# Nanobody swaps against an Ignisphaera DUF371 protein

The target is a DUF371 domain-containing protein from Ignisphaera. Its binding site is a largely hydrophobic surface of strands and adjoining loops.

Target sequence: MVIISKEYLEARGHPMIRALHTTTFEITKDSDIGPRGDCIIGVKLDRGVGELDEKFKNILRKDFSIVLIALYTEDNIGDIVIATGSSKLLLSDNRRIVVRKSSFIGPETLAIRANKAARDINREFIKRIQDTSIKIYIELYAIDLEDSINPRLNMLLKLM

Starting nanobody, 119 residues: QVKLQESGGGLVQPGGSLRLSCASSVPVSGFLFMGWYRQAPGKQRELVAGIRFNGGIKYADSVKGRFTISRDDAKNTVFLQMNSLTTEDTAVYYCNALLYKDGKIRQYWGQGTQVTVSS

Predicted structure:
């Protein structure tokens, strides 16, 4: 059975976004980008990973879950990142969201074993967000692939 | 338009083996997930084995060590090798795939293939 939960977040661009990190990307509530900021692809994030809805977090904590991250601007320049959840995710940091190609987990980690890190994100999108006036829309989907106990949910997904 | 076609089912004696195939009309490398579900008479459809976009695999506890899922991108096909079959494995087996397209997560099912394990 497949269960899908969604979250919507917003952040802003910044002229110092470099997005060159090869194994992670990060979106932060901070308004500035420090020396370790080559993973940062958004600032002034509205909610950190710990502030996400509990239903969404419960799906992320399943070892056989899929996480899809859609990033885009008002003029529809964007990218899609796909990653996985884990029963070991902490989801406790209230200031940041971090996505990793590796399996390393910290309090800020949303998802692991991602197909893209900061360097891999659409460079047209990265160039577009190098401006503090640019809003970044973030859609998160958590997909539970193994819940076979709920017949109503099975019926809903067949109709989708 | 995505279409999934299962093949390889049939009648087999306990202890025997079958290999199921699910051919896709589009590249399987683009799927978020492909998997095999089964539904026995009077039971709910259940996940048997699945493979995610990054190669991660899950098996139902009842089939671990006996079944193997694999994906062949060149053939656009997902396989389920089923060994050491028992009568409890009798079911219709359905191929399932998830794809993100046009801003939506879309789900596709095959028509199913019958597996019957009987002496």
């Amino acid at each position: 059975m497949v269960i899908i939960s969604k979250e919507y977040l917003e952040a802003r661009g910044h002229p110092m976004i470099r997005a060159l990190h090869t194994t992670t990307f990060e979106i932060t509530k901070d308004s500035d980008i420090g020396p370790r900021g080559d993973c940062i692809i958004g600032v002034k994030l509205d909610r950190g990973v710990g502030e996400l809805d509990e239903k969404f977090k419960n799906i992320l904590r399943k070892d056989f879950s899929i996480v899809l991250i859609a990033l885009y601007t008002e003029d529809n320049i964007g990218d899609i990142v796909i990653a996985t959840g884990s029963s070991k995710l902490l989801l406790s940091d209230n200031r940041r969201i971090v996505v990793r190609k590796s399996s390393f987990i910290g309090p800020e980690t949303l998802a692991i074993r991602a197909n893209k890190a900061a360097r891999d994100i659409n460079r047209e999108f990265i160039k577009r967000i190098q401006d503090t006036s640019i809003k970044i829309y973030i859609e998160l989907y958590a997909i539970d692939l193994e819940d076979s106990i709920n017949p109503r949910l099975n019926m809903l997904l067949k109709l989708m | 338009q995505v279409k999934l076609q299962e093949s390889g089912g049939g009648l087999v004696q306990p202890g025997g083996s079958l290999r199921l195939s699910c051919a896709s009309s589009v590249p399987v490398s683009g799927f978020l997930f492909m998997g095999w579900y089964r539904q026995a008479p009077g039971k709910q459809r259940e996940l048997v084995a699945g493979i995610r976009f990054n190669g991660g695999i899950k098996y139902a506890d009842s089939v671990k060590g006996r079944f193997t899922i694999s994906r062949d991108d060149a053939k656009n096909t997902v396989f389920l090798q089923m060994n050491s079959l028992t009568t409890e494995d009798t079911a219709v087996y359905y191929c399932n795939a998830l794809l993100y397209k046009d801003g939506k997560i879309r789900q596709y099912w095959g028509q199913g293939t019958q597996v019957t394990v009987s002496s």

All structures and outcomes here are computed predictions, with no laboratory measurement behind them. Numbering runs sequentially along each chain, not by an antibody scheme, and residues belong to the binder unless marked as the target's. Each design applies its swaps to the baseline, the best design so far, and is judged against it.

## Design 1: N54->D and Q107->E

N54 in CDR2 only grazes target T84 and R113, and Q107 in CDR3 brushes target V2. With both swaps in place, predicted binding rises, and this becomes the baseline.

D54 forms a salt bridge with target R113, while E107 rests against target M1 and hydrogen-bonds to its backbone. Both acids plausibly suit nearby positive charge, from the arginine and the amino terminus, but neither can be credited alone.

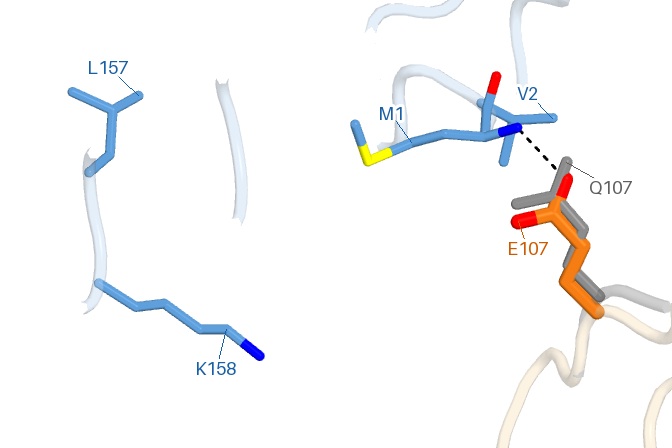
Q107->E near target M1 and V2, with the old side chain gray, the new one orange and target residues blue. Throughout, dashed lines are the polar contacts of just the one model drawn; the discussion ignores those that don't recur across predictions.

## Design 2: G55->V and Y100->F

G55 in CDR2 has no steady partner, and Y100 in CDR3 lies against target L68 and I80. The predicted effect on binding is strongly unfavorable, so the baseline stands.

V55 meets target T84 and R113, and F100 keeps the tyrosine's partners while adding target Y141. However, R52 loses its hydrogen bond to target D63 and F53 leaves target I66, so disturbance of CDR2 may outweigh the gains.

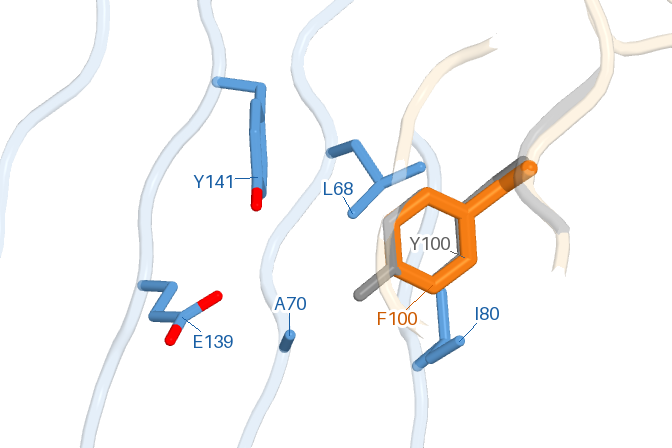
Y100->F beside target L68, I80 and Y141.

## Design 3: R52->G and Y100->T

R52 in CDR2 hydrogen-bonds to the backbone of target D63 and S65 and lies across target F64, I66 and T84. Y100 covers target L68 and I80. The expected effect is much weaker binding, and both swaps are dropped.

G52 scarcely reaches target F64, and in a shifted pose T100 meets target L157 and M160. Shrinking side chains in both loops probably removes the packing that positions the binder.

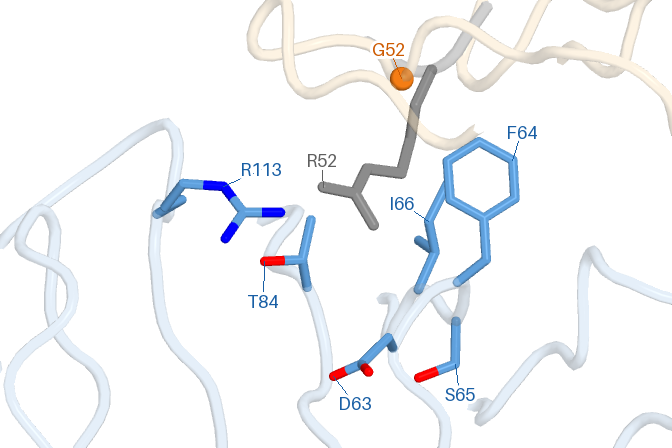
R52->G beside target D63, F64, S65 and I66.

## Design 4: G50->D and F53->M

In CDR2, G50 grazes target F64, while F53 rests on target I66, I82, A83 and T84. These swaps greatly weaken modelled binding and are not kept.

D50 only skims target F64 and L145, and M53 hardly reaches target I82. An unpaired charge beside hydrophobic residues is a plausible cost, though it cannot be separated from the change at 53.

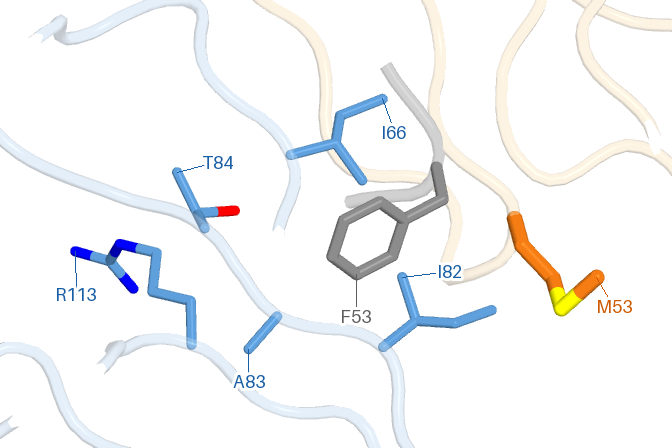
F53->M beside target I66, I82, A83 and T84.

## Design 5: K58->Y and Y100->S

K58 in CDR2 touches target F64 and forms a salt bridge with target D147. Y100 sits on target L68 and I80. If the binder takes on both swaps, its engagement is predicted to be impaired, so neither stays.

Y58 contacts target F64 and E146, but S100 finds no steady partner. The pose moves and I105 leaves target I4, Y141 and I143, suggesting that CDR3 may need a large residue at 100 to stay seated.

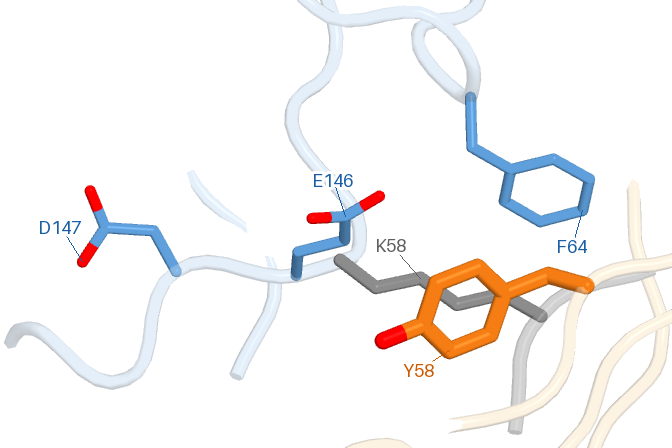
K58->Y beside target F64, E146 and D147.

## Design 6: G55->V

G55 makes no lasting contact in the baseline. With valine in place, predicted binding falls, and glycine stays.

V55 reaches target T84, but the pose shifts, taking R52 off that residue and F53 off target I66. The branched side chain seems to fit this loop only at its neighbors' expense.

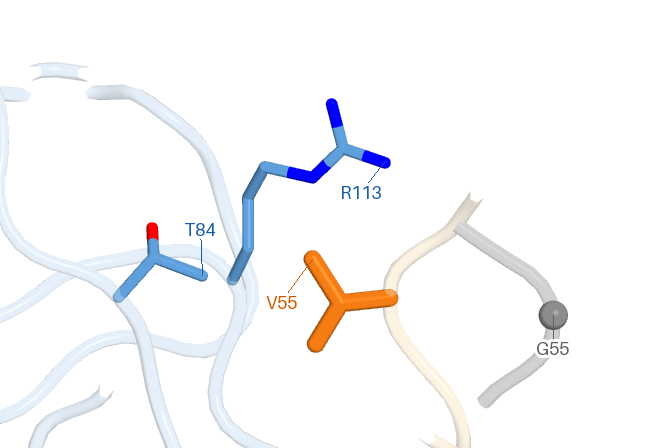
G55->V near target T84 and R113, with the old binder laid onto the new pose.

## Design 7: R52->L and E107->Q

R52 bonds to the backbone of target D63 and S65, but also sits near the like charge of target R113. E107 bonds to the backbone of target M1. The predicted effect on binding is about nil, and the baseline is unchanged.

L52 keeps hydrophobic contact with target F64 and I66, while Q107 merely brushes target M1 and V2. Relief of charge repulsion may offset the lost hydrogen bonds.

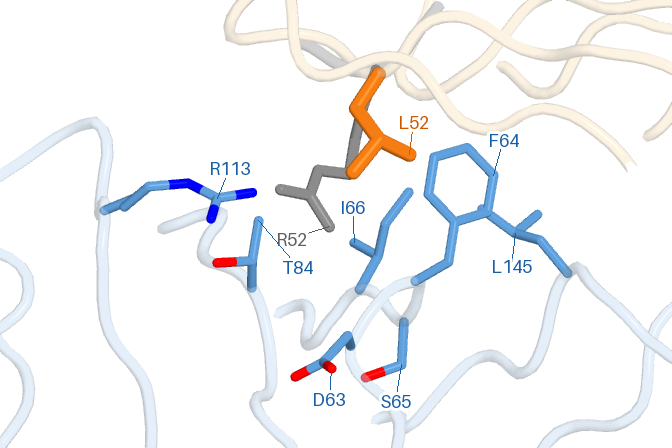
R52->L beside target F64, I66 and R113.

## Design 8: L32->V and R52->M

L32 in CDR1 nestles against target L68 and I82, and R52 spans target D63 through I66. The expected effect is weaker binding, so the pair is set aside.

M52 lies against target F64, I66, T84 and L145 without arginine's hydrogen bonds, and V32 only grazes target I66 and I82. Since design 7 tolerates losing those bonds, valine's shorter reach is a reasonable but unproven suspect.

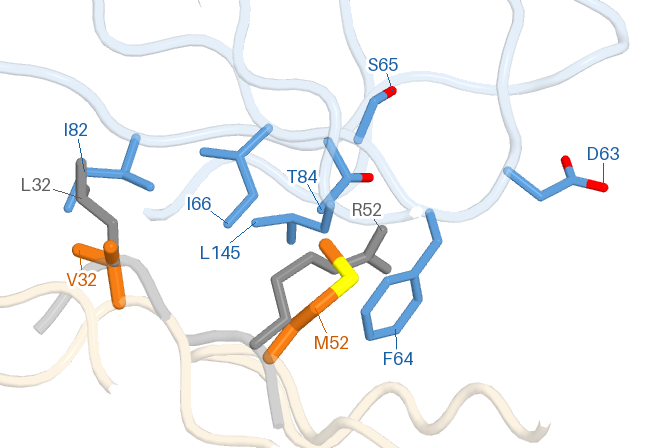
L32->V and R52->M near target F64, I66, I82 and T84.

## Design 9: F33->Y

F33 in CDR1 contacts target F64 and L145. The swap leaves modelled binding about as it is and is not adopted.

Y33 keeps the same partners, suggesting that the ring does the work and the hydroxyl adds little.

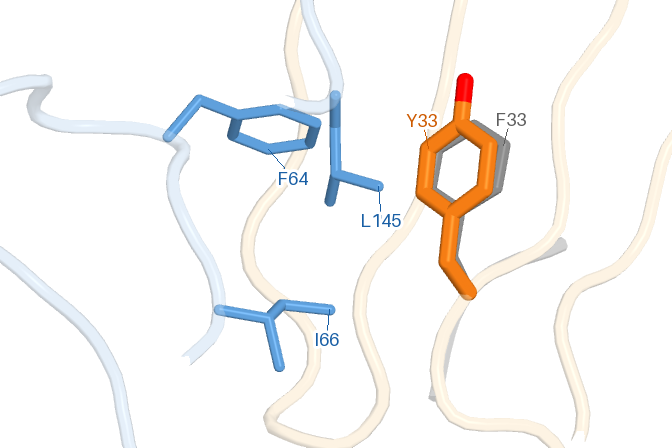
F33->Y beside target F64, I66 and L145.

## Design 10: F53->K and K58->L

F53 covers target I66, I82, A83 and T84, while K58 touches target F64 and pairs with target D147. If the binder takes on these swaps, its predicted engagement is enhanced, and both join the baseline.

K53 only brushes target I82, and L58 target L145, so their own contacts do not explain the gain. It may come from the shifted pose, in which F33 moves from target F64 to target I66, and framework Y37 meets target L145 and hydrogen-bonds to its backbone.

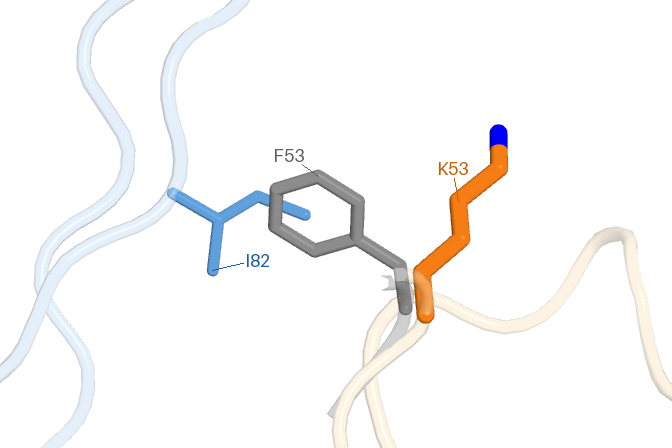
F53->K near target I82, with the old binder laid onto the new pose.

## Design 11: G55->V

G55, now in a loop carrying K53 and L58, still lacks a steady partner. With valine in place, predicted binding rises, and the swap is carried forward.

V55 settles onto target I82, A83 and T84 and makes a backbone hydrogen bond to target R113. R52 regains its bonds to target D63 and S65. Valine apparently fills the surface that F53 has vacated, which would explain why the same swap hurts in design 6.

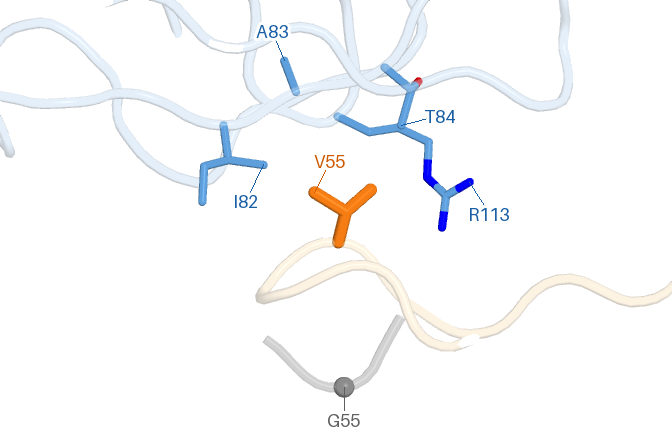
G55->V near target I82, A83, T84 and R113, with the old binder laid onto the new pose.

## Design 12: F33->R

F33 now sits against target I66 and L145. The predicted effect on binding is severely unfavorable, and phenylalanine stays.

The binder cannot be placed reliably, so there are no new contacts to read. A charged side chain probably suits these hydrophobic partners poorly.

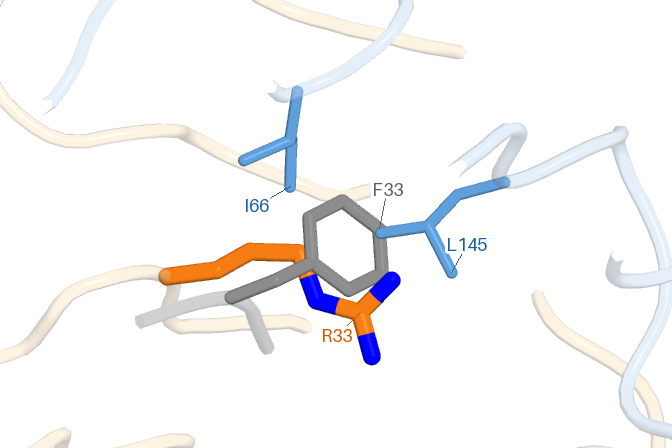
F33->R with target I66 and L145.

## Design 13: R52->H

R52 bonds to the backbone of target D63 and S65 and leans on target I66 and L145. The expected effect is far weaker binding, so the swap is discarded.

H52 retains only target I66. F33 loses that same residue, L47 loses target L145, and V55 loses target A83. Missing hydrogen bonds seem an incomplete explanation, given leucine in design 7, and the short polar ring may simply fit badly.

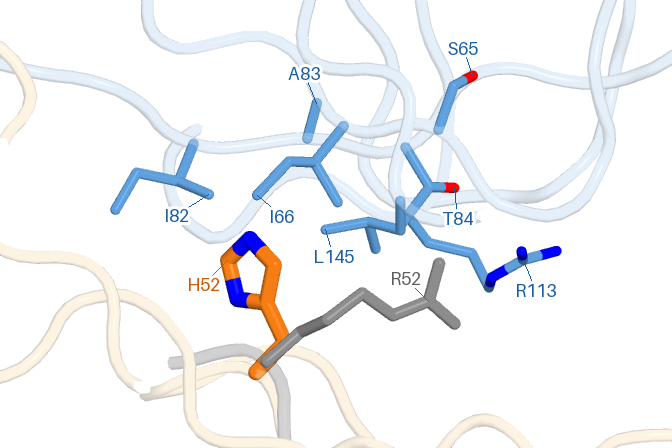
R52->H beside target S65, I66 and L145.

## Design 14: R52->I and E107->D

R52 holds target D63, S65, I66 and L145. E107 lies against target M1 and V2, bonding to the latter's backbone. These swaps leave modelled binding roughly as it is, and the baseline stands.

I52 touches target I66, D107 bonds to the backbone of both target M1 and V2, and W109 gains target S148. An aliphatic residue may be adequate at 52, or the gains elsewhere may mask a loss there.

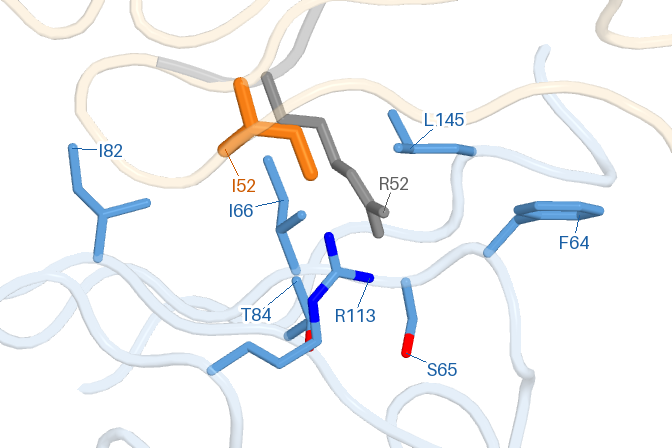
R52->I beside target S65, I66 and L145.

## Design 15: R52->Q and V55->W

R52 reaches the backbone of target D63 and S65, and V55 covers target I82, A83 and T84. If the binder takes on both swaps, its engagement is expected to be badly impaired, so neither is kept.

Q52 hydrogen-bonds to target T84 instead, W55 finds no stable contact, and L32 loses target I66, L68 and I82. Tryptophan may be too bulky for valine's place, though glutamine could share the blame.

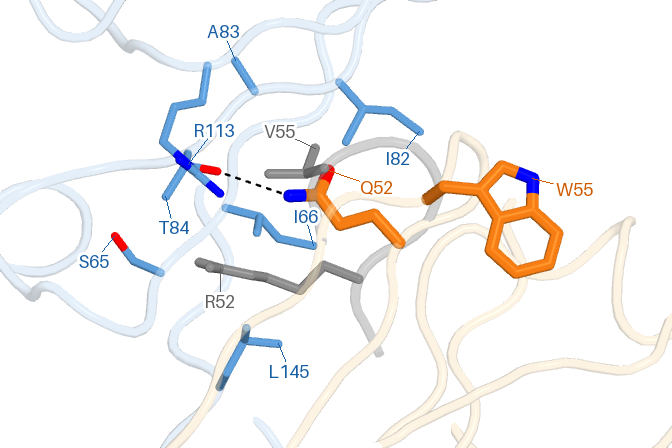
R52->Q and V55->W near target I66, I82, A83 and T84.

## Design 16: R52->F and I105->T

R52 engages target D63, S65, I66 and L145, while I105 in CDR3 rests on target I4, Y141 and I143. With both swaps in place, predicted binding falls sharply, and the baseline is retained.

No dependable pose emerges to explain the result. A rigid ring at 52, a smaller and more polar residue at 105, or both could be responsible.

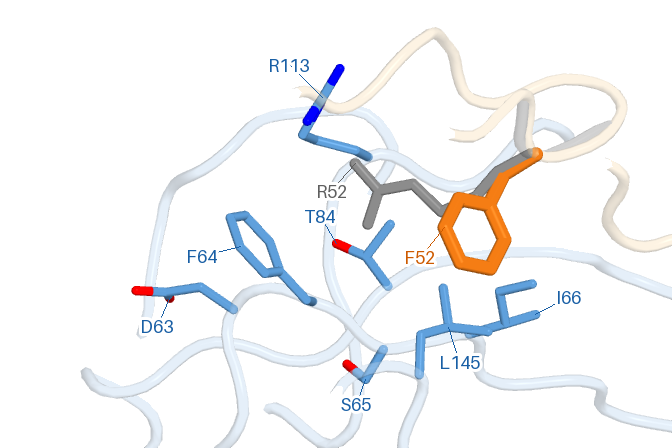
R52->F near target D63, S65 and I66, with the variant laid onto the earlier design's pose.

## Design 17: F33->I and L98->A

F33 contacts target I66 and L145, and L98 in CDR3 contacts target V2 and I143. The predicted effect on binding is strongly unfavorable, and both swaps are dropped.

In a shifted pose, I33 adds target V2, I143 and D144, while A98 keeps only target V2. L32 leaves target I82 and Y37 no longer rests on target L145. The smaller side chains may draw the binder out of its favored alignment.

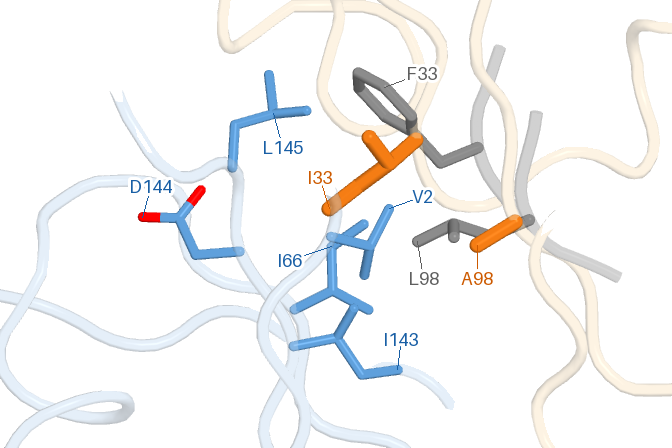
F33->I and L98->A near target V2, I66, I143 and L145.

## What the target wants from a binder

Design 11 is the best overall. It carries F53->K, N54->D, G55->V, K58->L and Q107->E, and is predicted to bind far better than the start, with a confidently modelled interface.

Final sequence: QVKLQESGGGLVQPGGSLRLSCASSVPVSGFLFMGWYRQAPGKQRELVAGIRKDVGILYADSVKGRFTISRDDAKNTVFLQMNSLTTEDTAVYYCNALLYKDGKIREYWGQGTQVTVSS

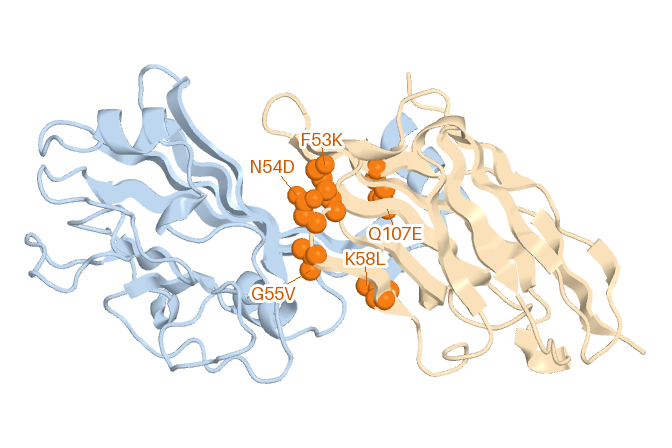
The whole final complex, with the target pale blue, the binder pale orange and side chains that differ from the start as orange spheres.

The predictions favor broad hydrophobic coverage. L32 reaches target I66, L68 and I82, and an aromatic ring at 33 meets target L145, backed by framework Y37 and L47. In CDR3, the large side chains of L98, Y100 and I105 cover target V2, I4, L68, I80, Y141 and I143. Valine at 55 suits target I82 through T84, but helps only once K53 and L58 are present.

Polar contacts complete the modelled interface. Acids at 54 and 107 are favored as a pair, with D54 finally bonding to target N115 and E107 to the backbone of target V2. Arginine at 52 reaches the backbone of target D63 and S65, although leucine and isoleucine each hold level alongside a swap at 107.

The clearest things to avoid are arginine at 33 and histidine at 52. Paired swaps argue less firmly against shrinking 32, 98, 100 or 105, and against aspartate at 50, tryptophan at 55, or glycine, glutamine and phenylalanine at 52. Because the modelled pose can move, a CDR2 swap is worth reassessing whenever its neighbors change.